Biochemist: The target is subunit G of carbon monoxide dehydrogenase from Actinomycetes, or possibly one domain of it.

Target sequence: MRLIHTVSVEAAPDAVFALLSDVPTVASCMPGAALEGRDGDAWRGAVTIKVGPISAAYAGTVRFLEVDAEKRRLRVHASGADTHGSGDAEAEVSLEVVPDQDGAQLNLSTDLVIRGKIAQFGKGAIGAVSDKILQQFAQNLGNLLRQGGVEASPPPARRPPRPPPRPGHPVSSTQWC

Starting minibinder, 63 residues: HFILHFIFYYIFYNLHALHYAEHLLEKRRKEKGEEDEEPTEEELEELAEEGADAIIEEMRRRQ

This is the structural model for those sequences.
Amino acid sequence: MRLIHTVSVEAAPDAVFALLSDVPTVASCMPGAALEGRDGDAWRGAVTIKVGPISAAYAGTVRFLEVDAEKRRLRVHASGADTHGSGDAEAEVSLEVVPDQDGAQLNLSTDLVIRGKIAQFGKGAIGAVSDKILQQFAQNLGNLLRQGGVEASPPPARRPPRPPPRPGHPVSSTQWC
Amino acid sequence: HFILHFIFYYIFYNLHALHYAEHLLEKRRKEKGEEDEEPTEEELEELAEEGADAIIEEMRRRQ
């Protein structure tokens, strides 16, 4: 099924895309095991979510298919599953950040395959769920950028000095949240 | 990367909202003694939205 969502973010388009792209400013709210490693060109992640009486563990992968910083566009292949077998999803997500009168607009297109007991929910129900979750994420993103922009204006000069990176060695960072 | 965080939680939270909705359906069927009755599309949409609302409320508490 194909889902199309448009959500507004109260922040500048370049700031929104910079946060969503390969800018190492925020990885702070991911569970410590969420990015467990790579499997070829894919990233692995996992989380446990508890809401009310329901607690479940999820695991999945994300692979970048296309990144276009000039057009503020991303395309990814993603998969996720409940480890206790209620269902799984596989998606190709296309995301674009465009200017909007109040800040930015995220345009998402998701080609989605859902399997298991949750597949009984039709496109209308799944689309409505996705829209609500995206609106909350967009609101959280706008809040983060607004607070971060104000607090980040003063100097980062209080960072500990980094050792110079060695040629050919990746630089590890443990400065999260 | 924050985008990996966003994509993972987008997928996982959608799965969890639908899982919650399935739980609500099973609970409703058991309470009404209708365990064998197939859900209508309208009932599924109602419960899916209730599941999404529960997820949204939890996301707001974490702020």

Where does the binder sit?

Structural biologist: Its first helix lies between the target's strands and helices, in a largely hydrophobic site. Its second runs along the target helix carrying Lys132 and Gln136. The structures are computed, and every effect on binding is judged from a predicted interface, with nothing measured. Each mutant is compared with the reference, the best design so far.

Biochemist: What is the effect of leucine in place of the binder's Ile3, with lysine in place of His19?

Structural biologist: Neutral, by prediction. Leu3 keeps the target's Phe64 and Leu74 as neighbours. Lys19 still touches target Ile54 and adds a salt bridge to Asp82, without evident benefit. The starting design remains the reference.

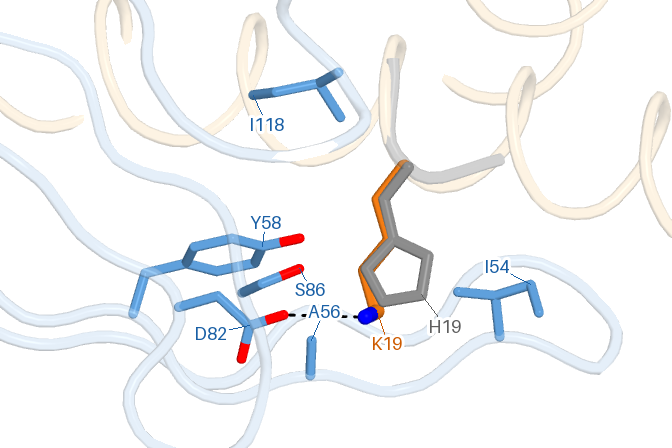
Lysine (orange) in place of His19 (gray), near target Ile54 and Asp82 (blue). Here and below, any dashes link polar atoms that lie close in one sampled model; the text follows the consensus of the predictions, so the two can differ.

Biochemist: Does tyrosine in place of Leu44, with histidine in place of Glu45, help or harm?

Structural biologist: Neither, in the model. Tyr44 covers the target's Gln120 and Phe121 as leucine does, and His45 reaches Ala128 as well as Ala125. The rings mostly reproduce existing packing.

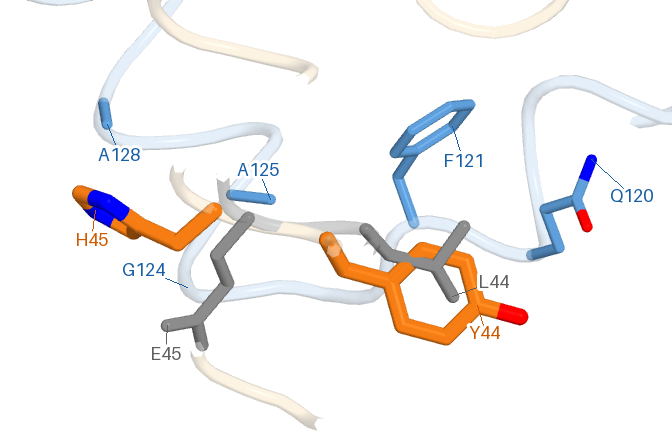
Tyrosine in place of Leu44 and histidine in place of Glu45, near target Phe121 and Ala125.

Biochemist: Is association disrupted by leucine in place of Ile3, with alanine in place of Glu22?

Structural biologist: No, it is predicted to be unaffected. Leu3 fills the same greasy pocket. Ala22 still touches the target's Phe121 but gives up the salt bridge to Lys117, which therefore looks dispensable.

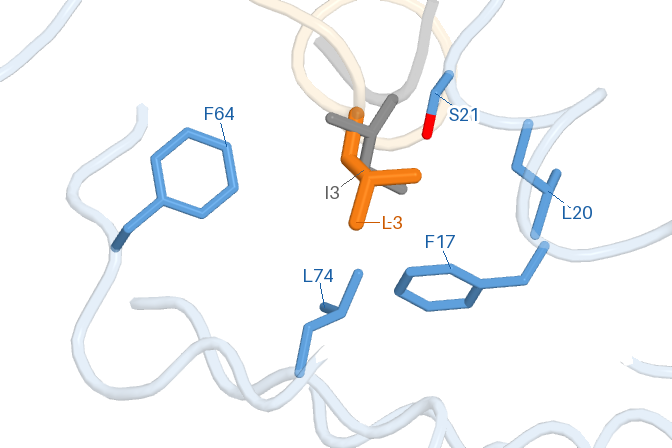
Leucine in place of Ile3, near target Leu20, Phe64 and Leu74.

Biochemist: With leucine in place of both Phe2 and Phe6, does binding go down?

Structural biologist: No, computed binding stays level. Leu2 loses the target's Val26 and Leu141, while Leu6 keeps Phe137 but loses Leu108 and Leu134. Smaller hydrophobic side chains apparently suffice in this design.

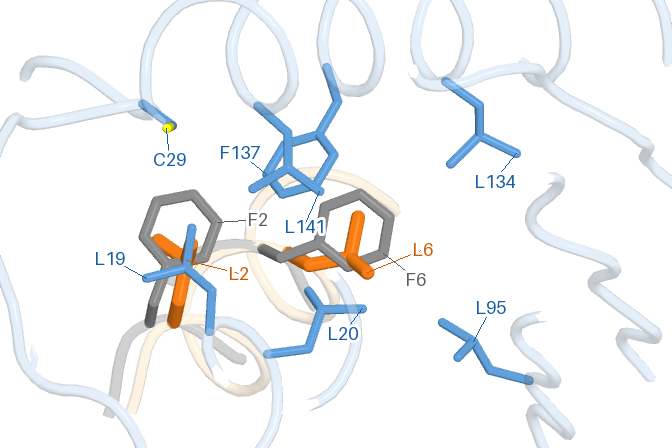
Leucine in place of Phe2 and Phe6, near target Leu20 and Phe137.

Biochemist: How does the bound state respond to valine in place of Ala52, with phenylalanine in place of Arg60?

Structural biologist: It is essentially unaltered in the prediction. Val52 adds the target's Ile133 to its contacts with Val129 and Lys132. Phe60 rests against target Gln136 but cannot make arginine's hydrogen bond, so gain and loss may cancel.

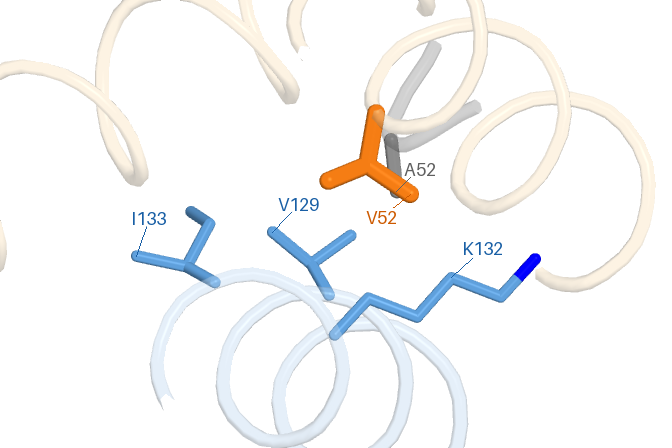
Valine in place of Ala52, near target Val129, Lys132 and Ile133.

Biochemist: What is the effect of tyrosine in place of Phe8, with isoleucine in place of Leu44?

Structural biologist: Neutral, as modelled. Tyr8 stays against the target's strands and gains backbone hydrogen bonds to Trp43 and Gly45, which may just repay burying its hydroxyl. Ile44 keeps target Phe121 but loses Gln120.

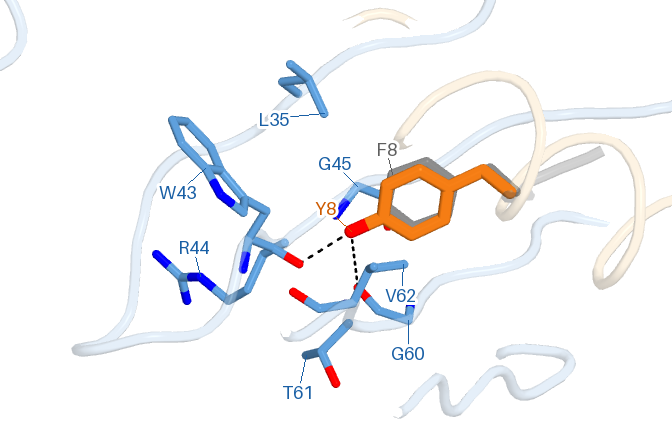
Tyrosine in place of Phe8, near target Trp43, Gly45 and Val62.

Biochemist: Plainly, does lysine in place of Tyr20, with methionine in place of Glu58, help or harm?

Structural biologist: Neither is predicted. Tyr20 covers the target's Val51, Pro53 and Ile54, whereas lysine keeps only Val51. Position 58 shifts from target Val51 to Ile49. This patch seems to tolerate rearrangement.

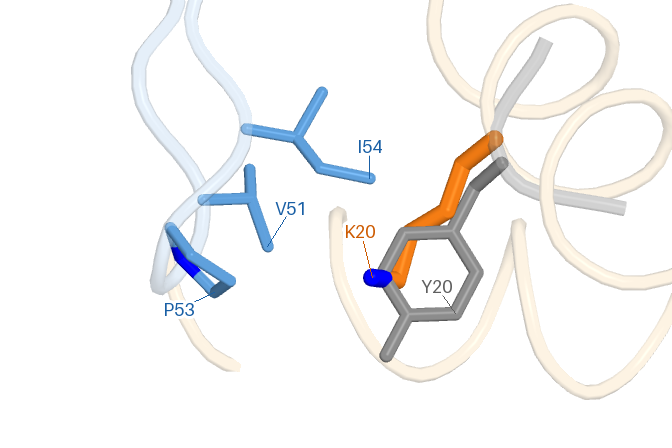
Lysine in place of Tyr20, near target Val51, Pro53 and Ile54.

Biochemist: Does tryptophan in place of Tyr10, with valine in place of Ile11, disrupt association?

Structural biologist: No, modelled association holds. The larger Trp10 keeps the target's Ser130 and trades Leu134 for His5, Leu108 and Thr110. The shorter Val11 only grazes target Ala78, where isoleucine packs.

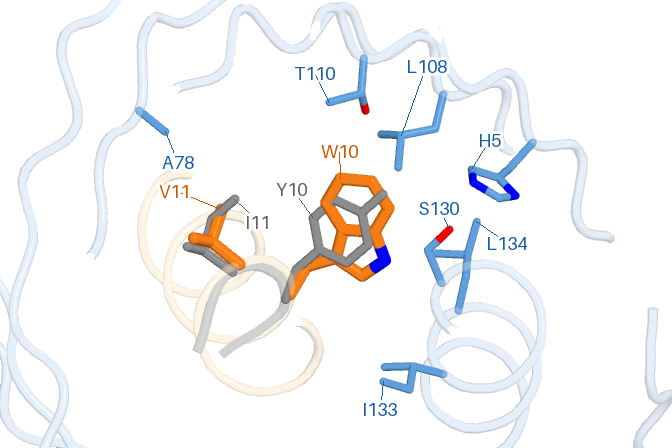
Tryptophan in place of Tyr10 and valine in place of Ile11, near target Leu108, Ser130 and Ala78.

Biochemist: Does binding fall with leucine in place of Pro39 and aspartate in place of Glu58?

Structural biologist: No, it is expected to stay level. Pro39, in a binder loop, hardly reaches the target's Gln120, and leucine finds no lasting partner. Asp58 retains target Val51, so little changes at either position.

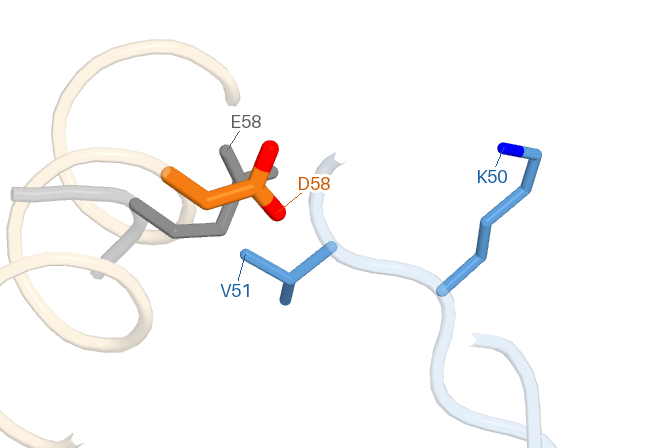
Aspartate in place of Glu58, near target Lys50 and Val51.

Biochemist: How would you characterise leucine in place of Phe2, with alanine in place of Asn14?

Structural biologist: The computed bound state is about as stable. Leu2 stays against the target's Leu19, Leu20 and Val26. Ala14 forfeits asparagine's hydrogen bonds to target Ser130, suggesting they are not essential.

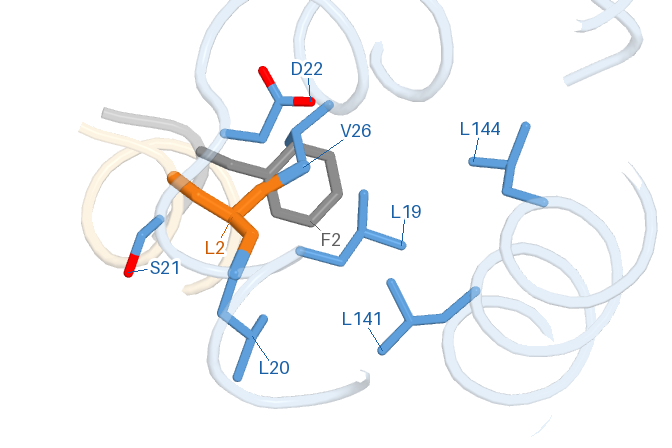
Leucine in place of Phe2, near target Leu19, Leu20 and Val26.

Biochemist: What about leucine in place of Tyr9, with aspartate in place of Glu49?

Structural biologist: Positive, by prediction, and this mutant becomes the reference. Tyr9 touches the target's Phe137, whereas Leu9 settles against Val26, Met30, Gly32 and Ala33. The binder's Phe6 also gains target Val26 and Met30. Asp49 preserves the salt bridge to target Lys132. A compact hydrophobic side chain may fit the Met30 loop better, although the two substitutions cannot be separated.

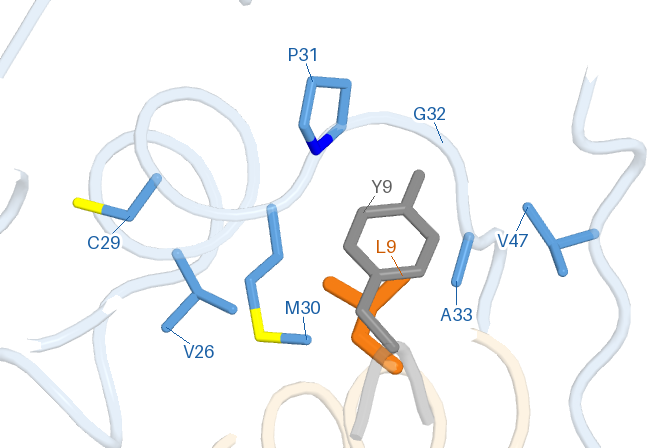
Leucine in place of Tyr9, near target Val26, Met30, Gly32 and Ala33.

Biochemist: On this reference, does leucine in place of Ile3, with lysine in place of His19, help or harm?

Structural biologist: Neither, the model says. Leu3 exchanges the target's Phe17 for Ser21. Lys19 replaces a hydrogen bond to target Tyr58 with the Asp82 salt bridge, again without net advantage.

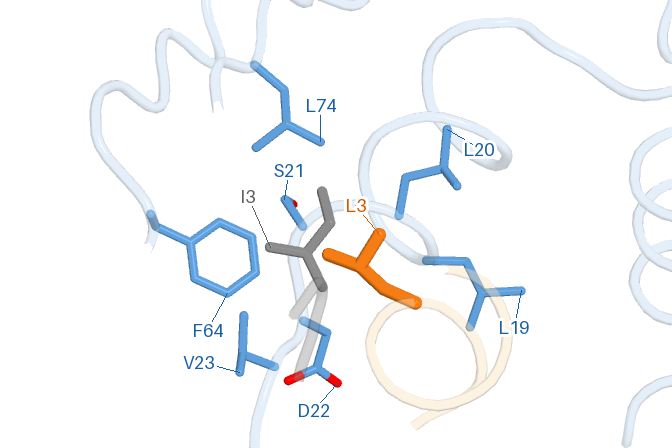
Leucine in place of Ile3, near target Leu20, Ser21 and Phe64.

Biochemist: Does valine in place of His5, with tryptophan in place of Asp49, disrupt association?

Structural biologist: Yes, predicted association weakens, so the reference stays. His5 spans the target's Val23, Val26 and Ala27, but valine reaches only Val26. Trp49 lies against target Ala128 and Lys132, with no charge to sustain the salt bridge. The binder's Phe6 also loses target Val26 and Met30. Either substitution could be responsible.

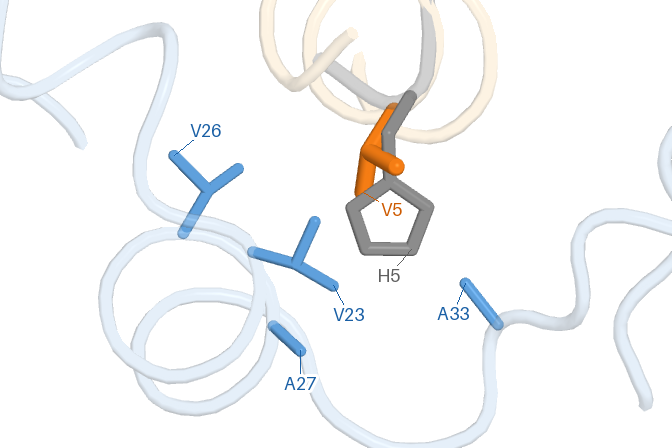
Valine in place of His5, near target Val23, Val26 and Ala27.

Biochemist: With glutamine in place of His1 and phenylalanine in place of His16, does binding drop?

Structural biologist: No, it stays level in the prediction. Position 1 only brushes the target either way. Phe16 keeps histidine's packing against target Ile49, Val51, Ile54 and Tyr58, so a ring may matter more than its polarity.

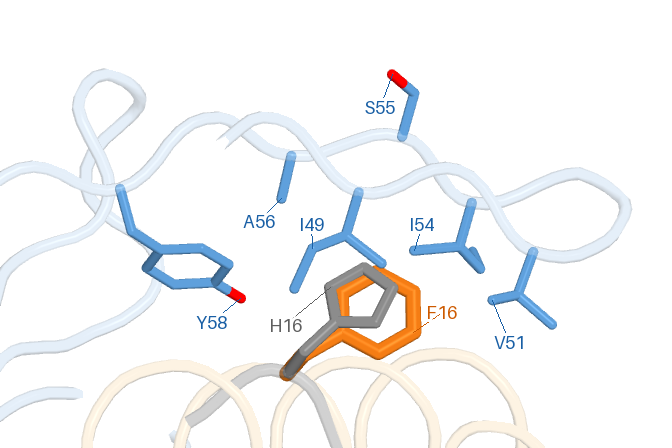
Phenylalanine in place of His16, near target Ile49, Ile54 and Tyr58.

Biochemist: What happens to the bound state with aspartate in place of Asn14 and isoleucine in place of Arg62?

Structural biologist: It is predicted to be unaltered. Asp14 still hydrogen-bonds to the target's Ser130 side chain but loses the backbone bond, probably because it lacks asparagine's donor group. Ile62 touches target Pro31 as arginine does.

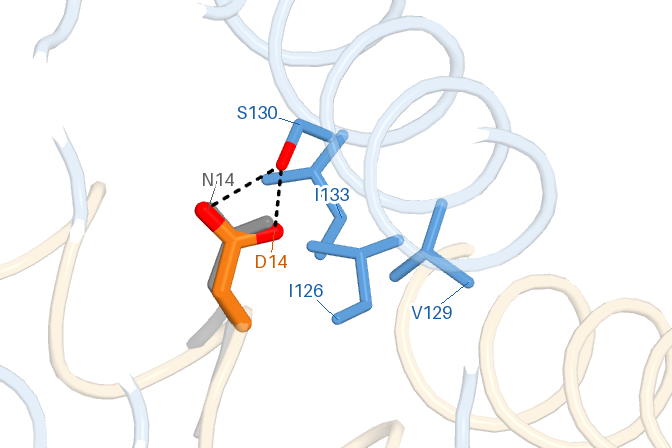
Aspartate in place of Asn14, near target Ser130.

Biochemist: And the effect of methionine in place of Phe2, with threonine in place of Ile55?

Structural biologist: Neutral, as computed. Flexible Met2 exchanges the target's Ser21 and Val23 for Leu20, Asp22 and Val26. The smaller, polar Thr55 loses target Ile133 and scarcely meets Val51. The contacts don't reveal why that is tolerated.

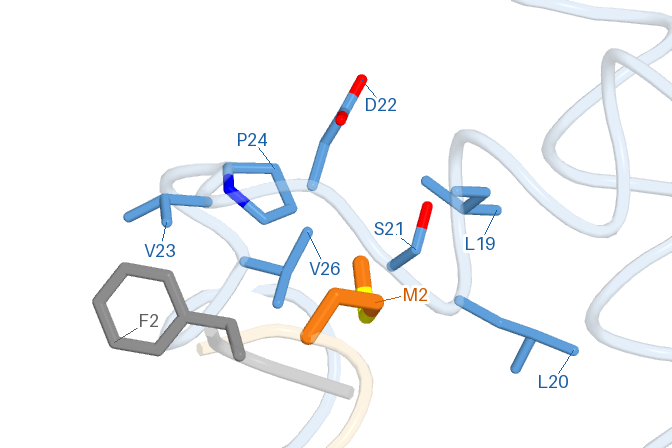
Methionine in place of Phe2, near target Leu20, Asp22 and Val26.

Biochemist: Does valine in place of Leu4, with tyrosine in place of His23, help or harm?

Structural biologist: It is predicted to help, and this mutant becomes the reference. Val4 keeps the target's Trp43, Val62 and Phe64 and adds Leu35. Tyr23 extends from target Ile54 onto Pro53, and aromatic rings often stack well on proline. Both plausibly improve the fit, but neither is tested alone.

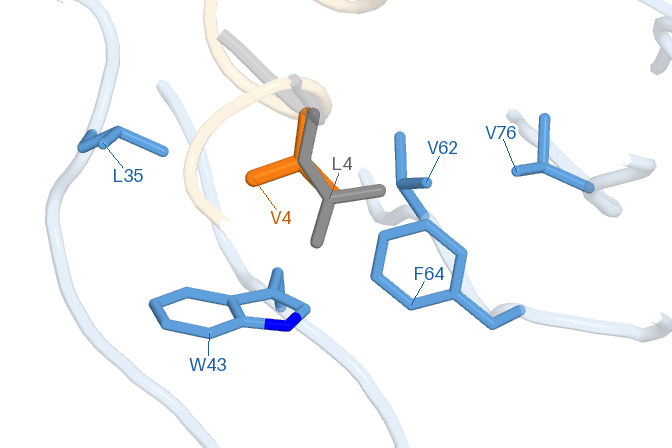
Valine in place of Leu4, near target Leu35, Trp43, Val62 and Phe64.

Biochemist: Is association disrupted by tyrosine in place of Phe6, with isoleucine in place of Glu22?

Structural biologist: Yes, the modelled association is weaker. Phe6 nestles among the target's Leu20, Val26, Met30, Leu95 and Phe137, whereas tyrosine retains only Phe137. Ile22 keeps target Lys117 and adds Ile118 and Phe121. Since leucine at 6 and alanine at 22 are tolerated in earlier mutants, I suspect the hydroxyl suits this nonpolar pocket poorly, though Ile22 may contribute.

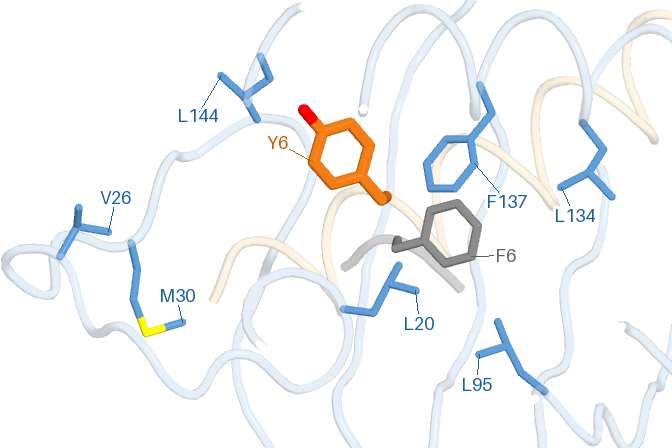
Tyrosine in place of Phe6, near target Leu20, Met30 and Phe137.

Biochemist: Which design is best overall?

Structural biologist: The reference carrying Val4, Leu9, Tyr23 and Asp49. Its interface is confidently modelled, and its predicted binding is far better than the starting design's.

Final sequence: HFIVHFIFLYIFYNLHALHYAEYLLEKRRKEKGEEDEEPTEEELEELADEGADAIIEEMRRRQ

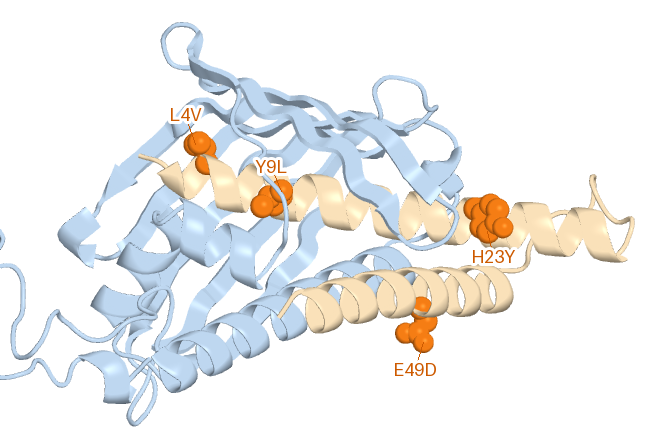
The final complex, with the target pale blue, the binder pale orange and the substituted side chains as orange spheres.

Biochemist: What does this target want from a binder?

Structural biologist: The predictions favor a first helix rich in hydrophobic side chains. The binder's Ile3 and Val4 sit by target Phe64, Phe6 fills the pocket beside Phe137, and compact Leu9 meets the Met30 loop. Phe8 and Phe12 lie flat over the strands at target Gly45 and Gly60. Rings at binder positions 16 and 23 cover target Ile54, with Tyr23 also reaching Pro53. On the second helix, acidic side chains at 49 and 53 pair with target Lys132.

Binder positions 2, 3, 44 and 58 accept several side chains, and extra polar bonds from 8 or 19 bring no evident gain. The predictions argue against shrinking His5 while replacing the acid at 49 with a bulky ring, and against tyrosine at 6 combined with isoleucine at 22. Those warnings, like the gains, apply to pairs of substitutions.